The target is a MoaD/ThiS family protein from a Nitrososphaeria archaeon.

Target sequence: MQTVLINGSRSDTSSVFIGESLIRIEVRFYAYLREITGKHSESIILKEGSTIIDALKLIIDKYGEHMRRYILDDEGQIRNNITIAINAQRIDRARIEGYPLNDGDVLVIIPPTAGGIND

Starting binder sequence: PTLLEKFQEAAKKNPGLRRYFKGQGLDIDEVESPKELLLFIENFLENEPPDPTAEEIYRRFKEEYEREQQ

A model of the two together, with the target as the first chain:
């Protein structure tokens, strides 16, 4: 898919993202996630065809171990007590894997009411 | 009053819902869409002790919201 490199001086340097369409997703942070991120929301950029999992990985990579431990269990799976929603529609856990994102989607992550998660 | 405002008013009168929203750092009045409010109350009902009045608020508002979508 990627035939154009970023750091060239011709087709390589004229477009950082040529050859792929991008989408913009809004991630909204609630409860402890606001403490971790210091934000109410954040826009992220993903390749067209990206999934909820791709968005979560990007967020986890950005905010480090506190975010990772909050969202994922020791096996790298989304914790049972975390609610994931797209455009305010709850996504059943069985459907999260492979669930596609579209440009303009709003991703919400809601923790359990019992507060943060520490293993 | 709008459907959203009616729902917000009802939710504020329920002590369990009020505590839940405060615990999430979320002011019920600051919720901007009925879908978002439904999401949070649904999450409350799944994770908190049984609350029959919250269940009735949710059921009634969800039905009314879905009817308006048609």
């Amino acid at each position: 898919m990627q035939t154009v490199l970023i750091n060239g001086s011709r087709s390589d340097t004229s477009s950082v993202f040529i050859g792929e369409s991008l989408i913009r997703i809004e991630v909204r942070f609630y409860a402890y996630l606001r403490e971790i991120t210091g934000k109410h929301s954040e826009s992220i950029i993903l390749k067209e065809g990206s999934t909820i999992i791709d968005a979560l990985k990007l967020i986890i990579d950005k905010y480090g171990e506190h975010m990772r431990r909050y969202i994922l269990d020791d096996e790298g799976q989304i914790r049972n007590n975390i609610t994931i929603a797209i455009n305010a529609q709850r996504i059943d856990r069985a459907r999260i894997e492979g669930y596609p994102l579209n440009d303009g989607d709003v991703l919400v992550i809601i923790p359990p009411t019992a507060g943060g998660i520490n293993d | 009053p709008t459907l959203l405002e009616k729902f917000q008013e009802a939710a504020k009168k329920n002590p369990g819902l009020r505590r839940y929203f405060k615990g999430q750092g979320l002011d019920i009045d600051e919720v901007e869409s009925p879908k978002e409010l439904l999401l949070f109350i649904e999450n409350f009902l799944e994770n908190e002790p049984p609350d029959p009045t919250a269940e009735e608020i949710y059921r009634r508002f969800k039905e009314e919201y879905e009817r308006e979508q048609q």

All structures and outcomes here are computed predictions, with no measured affinities behind them.

## Mutant 1: F7Y

Benchmarked against the starting binder, F7Y ranks higher for predicted binding and becomes the parent, the design on which further substitutions are made. It adds a hydroxyl in binder helix 1. Neither ring makes steady contact with the target, so the contacts do not explain the gain.

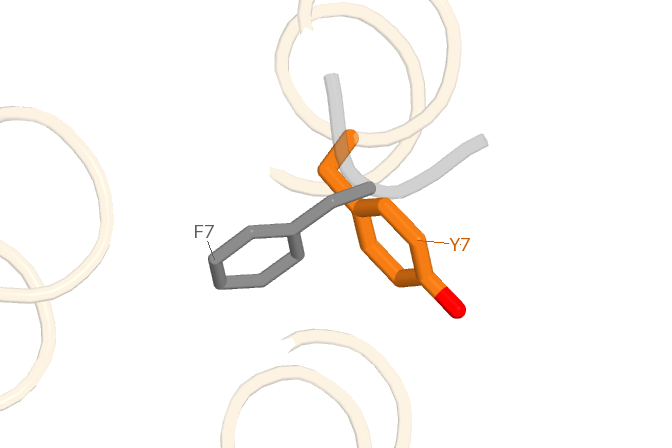
F7Y, with the old side chain in gray and the new in orange; target residues, blue in the close-ups, are too distant to appear here. Dashes in these pictures mark polar contacts in a single prediction; only those that persist from model to model count as bonds in the text.

## Mutant 2: E36N+F40S

Once E36N+F40S is made, the predicted interaction is severely undermined, and the parent stays. In binder helix 3, E36 forms a salt bridge with target R28 and a hydrogen bond with target Y30, while F40 rests against Y30 and I110. The mutant cannot be placed reliably on the target. Losing both the charge and the ring is a plausible cause.

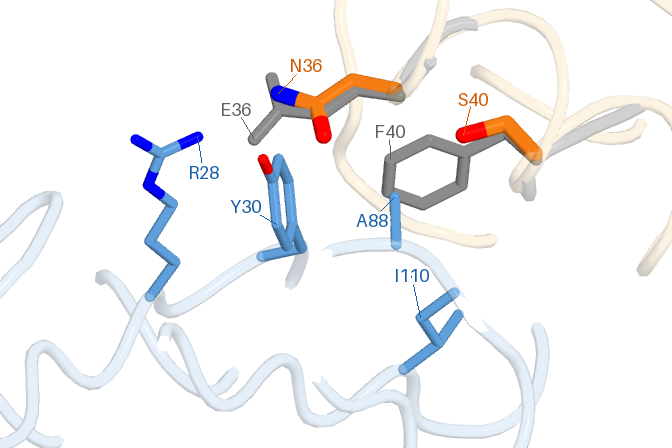
E36N+F40S laid onto the parent's pose, with target R28, Y30 and I110.

## Mutant 3: L26E+N43H

Put simply, L26E+N43H is predicted to make the binder stick far more tightly, and both substitutions are carried forward. In the binder's loop, E26 keeps leucine's contact with target Y30 and adds a salt bridge to R34. In helix 3, N43 hydrogen-bonds to target T83, whereas H43 lies against T83 and I110 and hydrogen-bonds to the backbone of N81 and I110. Either new interaction could account for the gain.

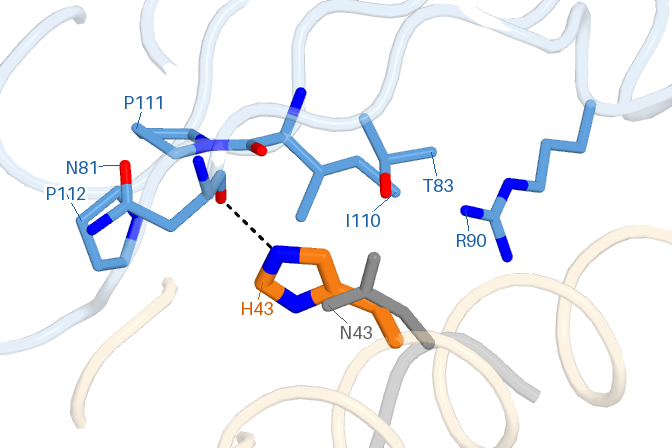
N43H among target N81, T83 and I110.

## Mutant 4: E26H+H43N

Bearing E26H+H43N, the binder is expected to bind much less strongly, and the pair is dropped. It removes the acid that pairs with target R34 and the ring that reaches the target backbone, and no dependable pose emerges. The starting binder docks with N43, so that reversal alone may not explain the collapse.

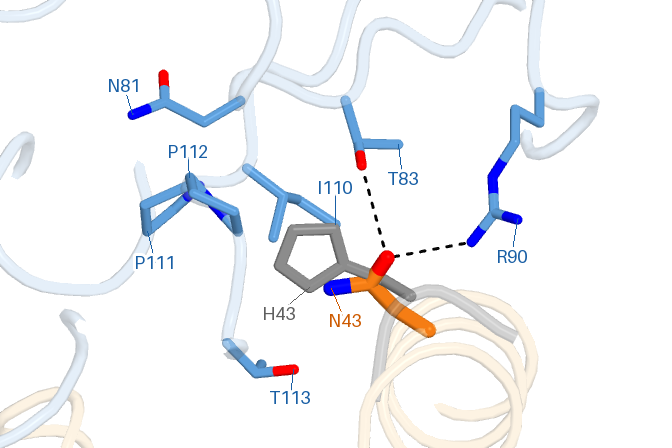
H43N near target N81, T83 and I110.

## Mutant 5: E26K+E36I+E48R

For E26K+E36I+E48R, predicted affinity is far lower than the parent's, and the set is discarded. Binder E26 and E36 pair with target R34 and R28, while loop residue E48 only grazes T113. The mutant's placement is uncertain. Replacing three acids, two of them with bases, probably suits this arginine-bearing surface poorly.

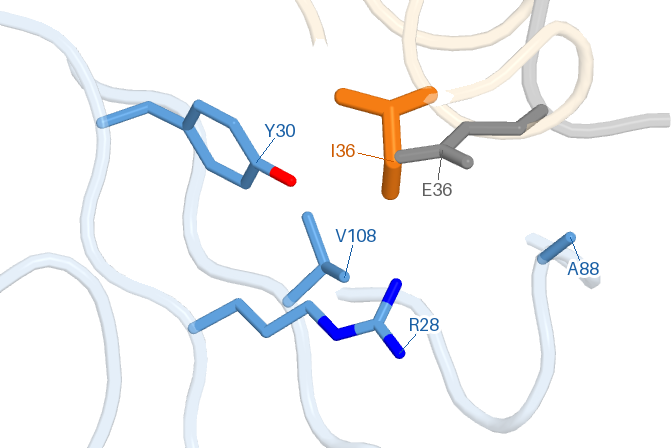
E36I near target R28, Y30 and V108.

## Mutant 6: G25L+K35E+E36L

Swapped into the parent, G25L+K35E+E36L boosts predicted binding, giving a new parent. Binder L25 lies against target Y30, replacing glycine's backbone hydrogen bond to R34. L36 gives up the polar links to R28 and Y30 for nonpolar contact with V108. Binder K35 leans on target A88 and Q89, but E35 only brushes A88. Binder E30 also gains a salt bridge to R34. Added hydrophobic contact may outweigh the lost bonds, though no substitution is isolated.

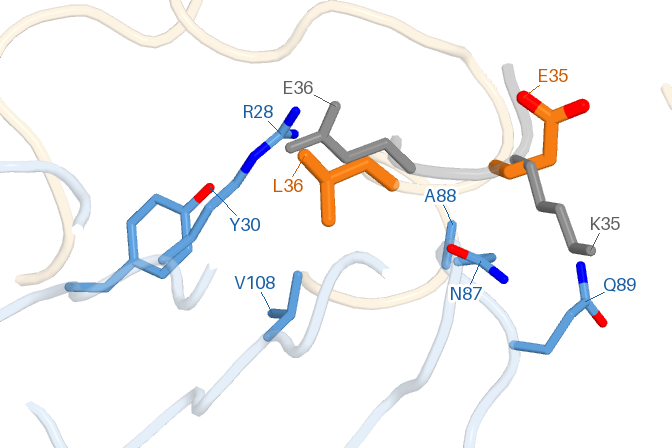
E36L+K35E with target R28, Y30, A88, Q89 and V108.

## Mutant 7: Y20F+L25V+L36S

Against the parent, Y20F+L25V+L36S ranks far lower for predicted binding and is set aside. In binder helix 2, F20 loses tyrosine's contact with target T113. V25 still reaches Y30, but small, polar S36 leaves V108. Binder H43 also loses its hydrogen bonds to the target backbone, and E42 its salt bridge to R90, suggesting a broadly loosened interface.

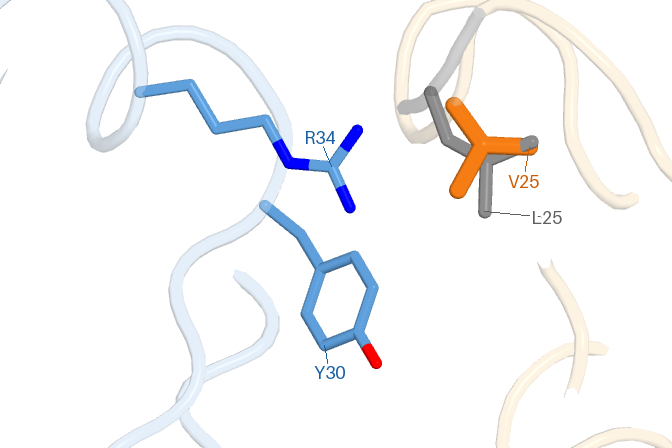
L25V beside target Y30 and R34.

## Mutant 8: L25F+F40L

With L25F+F40L made, the modelled interaction is greatly weakened, so the parent stands. Binder F25 still meets target Y30, but L40 keeps only I110, and L36 loses V108. A ring in the loop appears not to make up for a ring removed from helix 3.

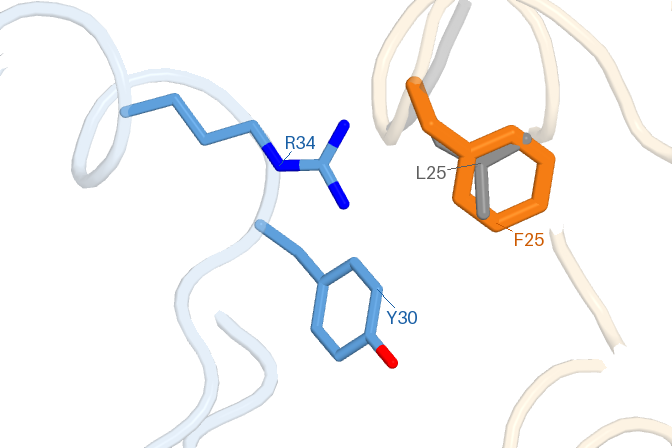
L25F beside target Y30 and R34.

## Mutant 9: G23D+L36F

G23D+L36F is predicted to make the binder stick much less tightly and is not kept. Position 23, in binder helix 2, barely meets the target as either residue. F36 spreads beyond target V108 to R28, A88 and V106, yet binder H43 loses its backbone hydrogen bonds and N47 leaves target N81. The bulkier ring may displace helix 3, although losing glycine could also matter.

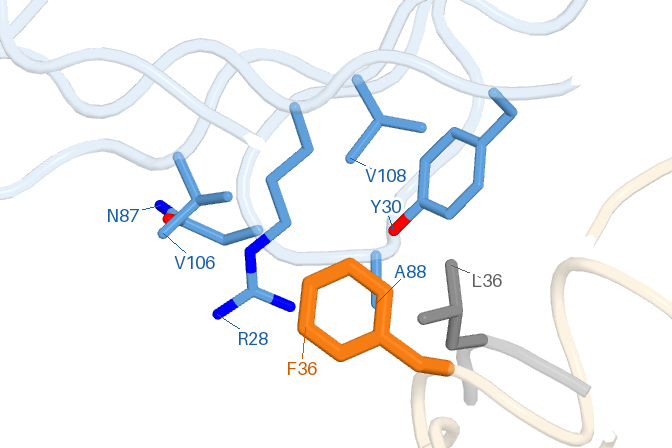
L36F among target R28, A88, V106 and V108.

## Mutant 10: Q24W+L25Q+E42Y

Carrying Q24W+L25Q+E42Y, the binder has far weaker predicted binding, and the set is dropped. Binder Q24, in helix 2, hydrogen-bonds to the backbone of target A31 and P111; W24 touches both without those bonds. Q25 leaves target Y30, and Y42 in helix 3 replaces a salt bridge to R90 with simple contact. H43 loses its backbone bonds too. Aromatic bulk seems a poor exchange for these polar links.

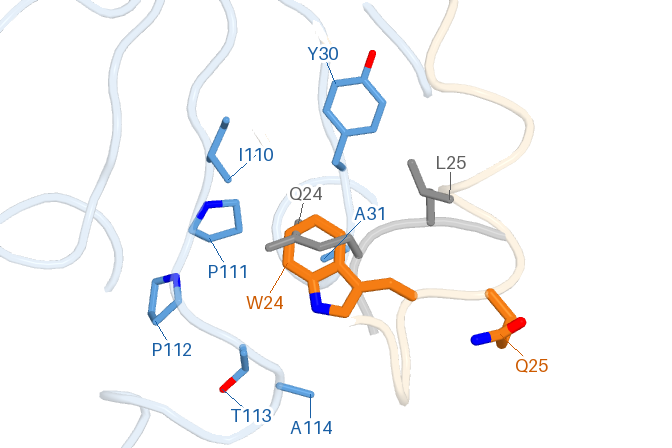
Q24W+L25Q with target Y30, A31, P111 and T113.

## Mutant 11: Y20L+L36A

The Y20L+L36A mutant has much lower computed affinity and is left behind. Binder L20 still contacts target T113, but A36 falls short of V108. Although binder L39 picks up V108, the hydrogen bonds from Q24 to target P111 and from H43 to target N81 disappear. Alanine may be too small to seat helix 3 in the same way.

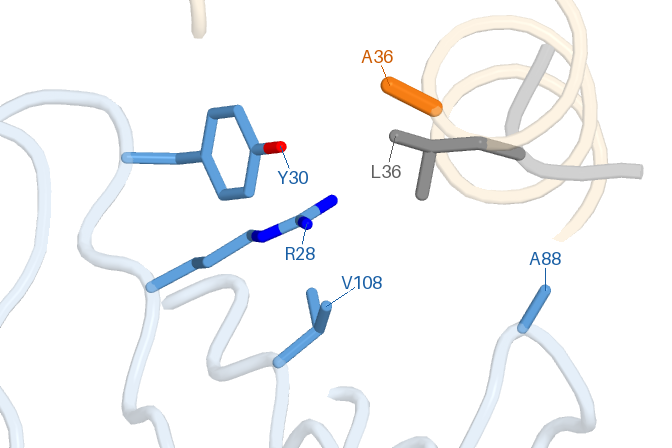
L36A near target Y30 and V108.

## Mutant 12: E35Q+L36E

Introduced into the parent, E35Q+L36E sharply impairs predicted binding and is discarded. Binder position 35 skims target A88 either way. E36 recovers its original bonds to R28 and Y30, but the V108 contact goes, as does the hydrogen bond from binder H43 to target I110. Together with mutant 6, this suggests leucine serves better here than the salt bridge, though position 35 changes both times.

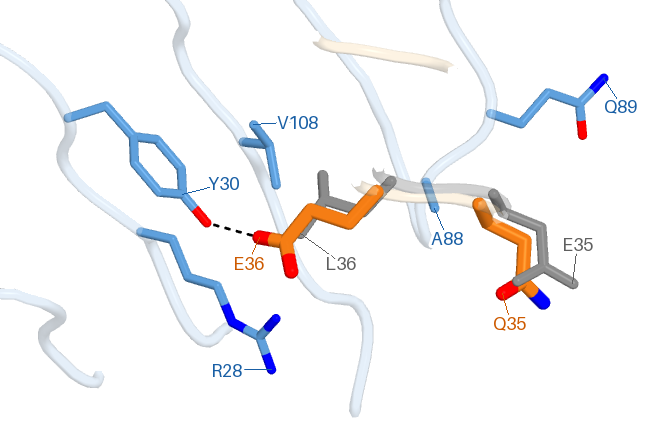
L36E+E35Q with target R28, Y30, A88 and V108.

## Mutant 13: L39M

Compared with the parent, L39M ranks far lower for predicted binding, so leucine stays. From binder helix 3, L39 contacts target T83, A85, R90 and I110. M39 keeps A85 and I110 and reaches A88, but leaves T83 and R90. Binder H43 loses its bond to I110, and Y20 its contact with T113. Both residues are hydrophobic, so leucine's branched shape probably matters.

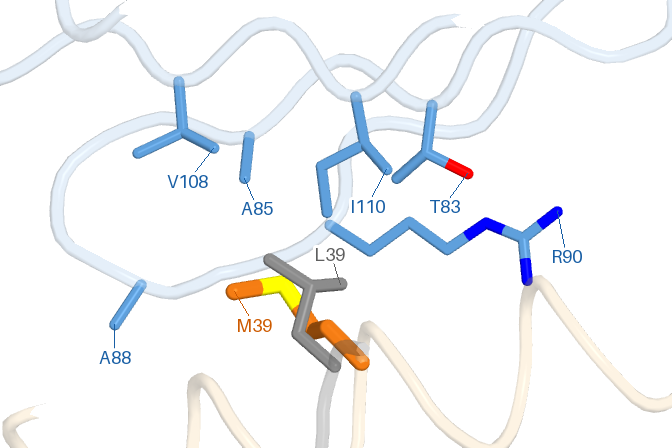
L39M among target T83, A85, A88, R90 and I110.

## Mutant 14: L25D+E26I+F40I

Once L25D+E26I+F40I is made, the predicted interaction deteriorates badly, and the parent is retained. The mutant has no trustworthy docked position. Binder E26 only grazes target R34 and H40 in this parent, so the likelier causes are the substitutions at L25 and F40, which both cover target Y30.

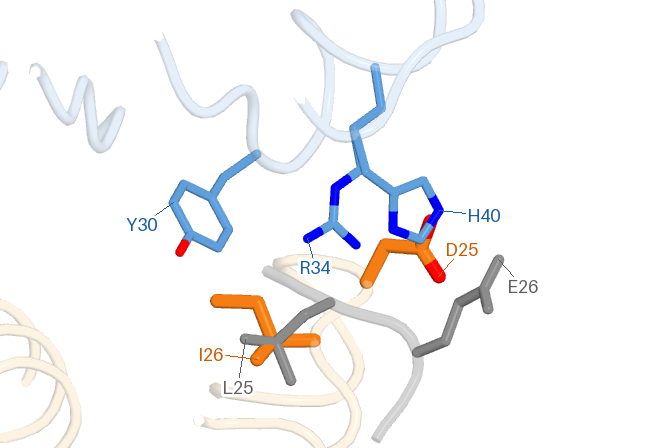
E26I+L25D near target Y30, R34 and H40.

## Mutant 15: L25K+E35P

In short, L25K+E35P is expected to make the binder stick less tightly and is not carried forward. Binder K25 leaves target Y30 for Y32 and a salt bridge with the target's E35. Binder P35 still just brushes A88, but proline may strain helix 3. L36 loses target V108 and Q24 its backbone bond to A31, losses the new charge pair apparently cannot offset.

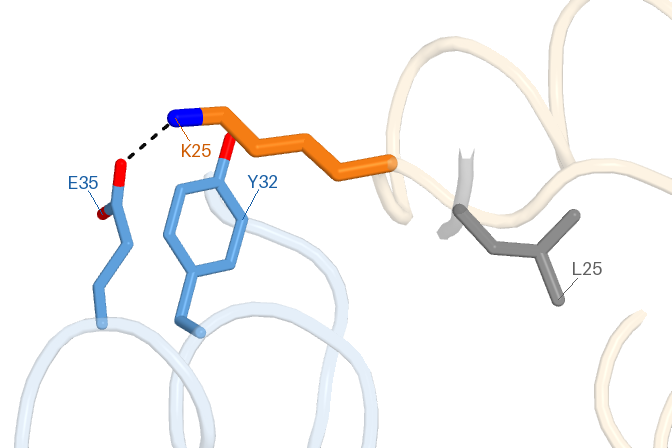
L25K with target Y32 and E35, the parent laid onto the mutant's pose.

## Mutant 16: Q24E+L25A

Bearing Q24E+L25A, the binder is predicted to bind less strongly, and the parent stays. Neither new residue holds steady contact, so the links to target A31, P111, T113 and Y30 from these positions vanish and the pose shifts. Glutamate cannot donate a side-chain hydrogen bond as glutamine does, and alanine has little reach, which may explain the move.

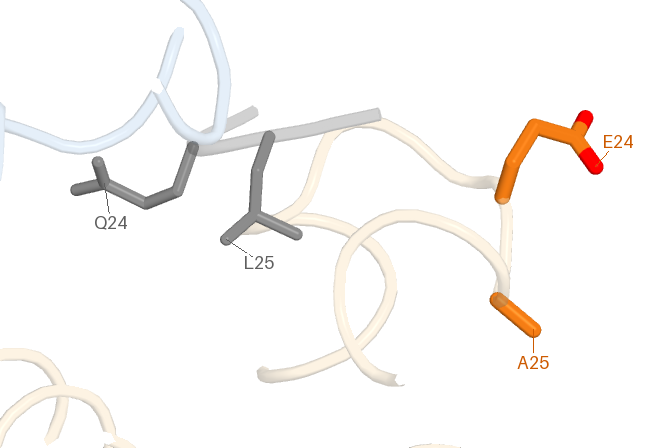
Q24E+L25A, the parent laid onto the mutant's pose, with no target residue near enough to draw.

## Mutant 17: I28P+R60K

For I28P+R60K, predicted affinity is higher, and this mutant becomes the parent. Binder positions 28, in the loop, and 60, in helix 4, make no steady target contact before or after. Proline might stiffen the loop, but the contacts offer no explanation.

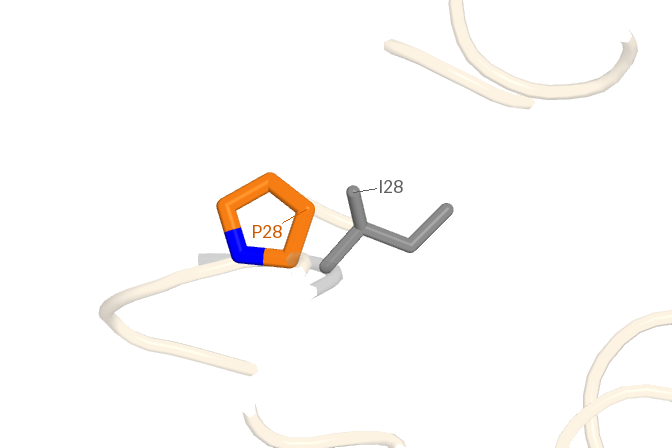
I28P, with no target residue near enough to draw.

## Mutant 18: F40I

Swapped into the parent alone, F40I greatly impairs predicted binding, so phenylalanine stays. Binder F40 spans target Y30 and I110, while I40 reaches only Y30. Binder L25 also loses Y30, and Q24 loses P111 and T113. The broad ring seems to support neighboring contacts as well as its own, consistent with the poor predictions for every mutant that replaces it.

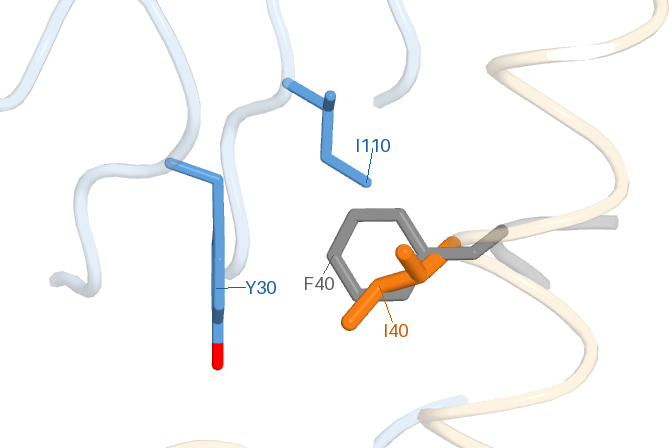
F40I with target Y30 and I110.

## Mutant 19: E46Y

Benchmarked against the parent, E46Y ranks far lower for predicted binding and is dropped. In binder helix 3, E46 forms a salt bridge with target R90. Y46 touches and hydrogen-bonds to the same arginine but is neutral, so the charge appears to be what counts.

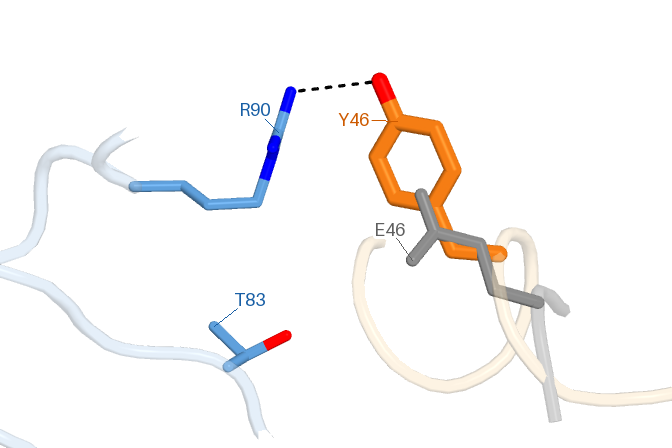
E46Y beside target T83 and R90.

## The final design

The best design is mutant 17, which carries F7Y+G25L+L26E+I28P+K35E+E36L+N43H+R60K. Its predicted binding is far better than the starting binder's, and its interface is modelled with confidence.

Final binder sequence: PTLLEKYQEAAKKNPGLRRYFKGQLEDPDEVESPELLLLFIEHFLENEPPDPTAEEIYRKFKEEYEREQQ

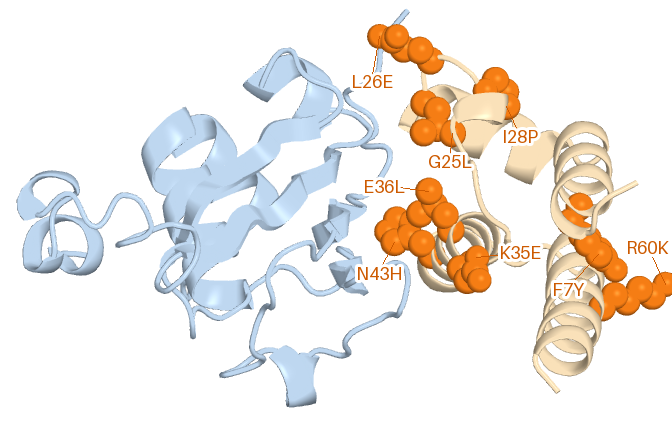
The final complex, with the target in pale blue, the binder in pale orange and side chains that differ from the start as orange spheres.

## What this target wants

The predictions favor a closely fitted hydrophobic face on binder helix 3: branched L39 over target T83, A85 and I110, aromatic F40 across Y30 and I110, and mid-sized L36 against V108. Binder L25 adds cover on Y30 from the loop.

Around this core, they favor polar groups that reach the target backbone, with binder H43 bonding to N81 and I110, and Q24 to A31 and P111, while Y20 rests on T113. Many weaker mutants lose one or both of these H43 bonds. Acids suit the target's arginines: binder E42 and E46 pair with R90, E30 with R34, and E32 with R28.

Single substitutions give the firmest evidence, arguing against methionine at binder position 39, isoleucine at 40 and neutral tyrosine at 46. Combined substitutions suggest also avoiding small, polar or aromatic residues at 36, polar or very small ones at 25, and replacement of Q24 or H43. An added salt bridge or a broader contact tends not to pay in these predictions when it disturbs the core and its backbone hydrogen bonds.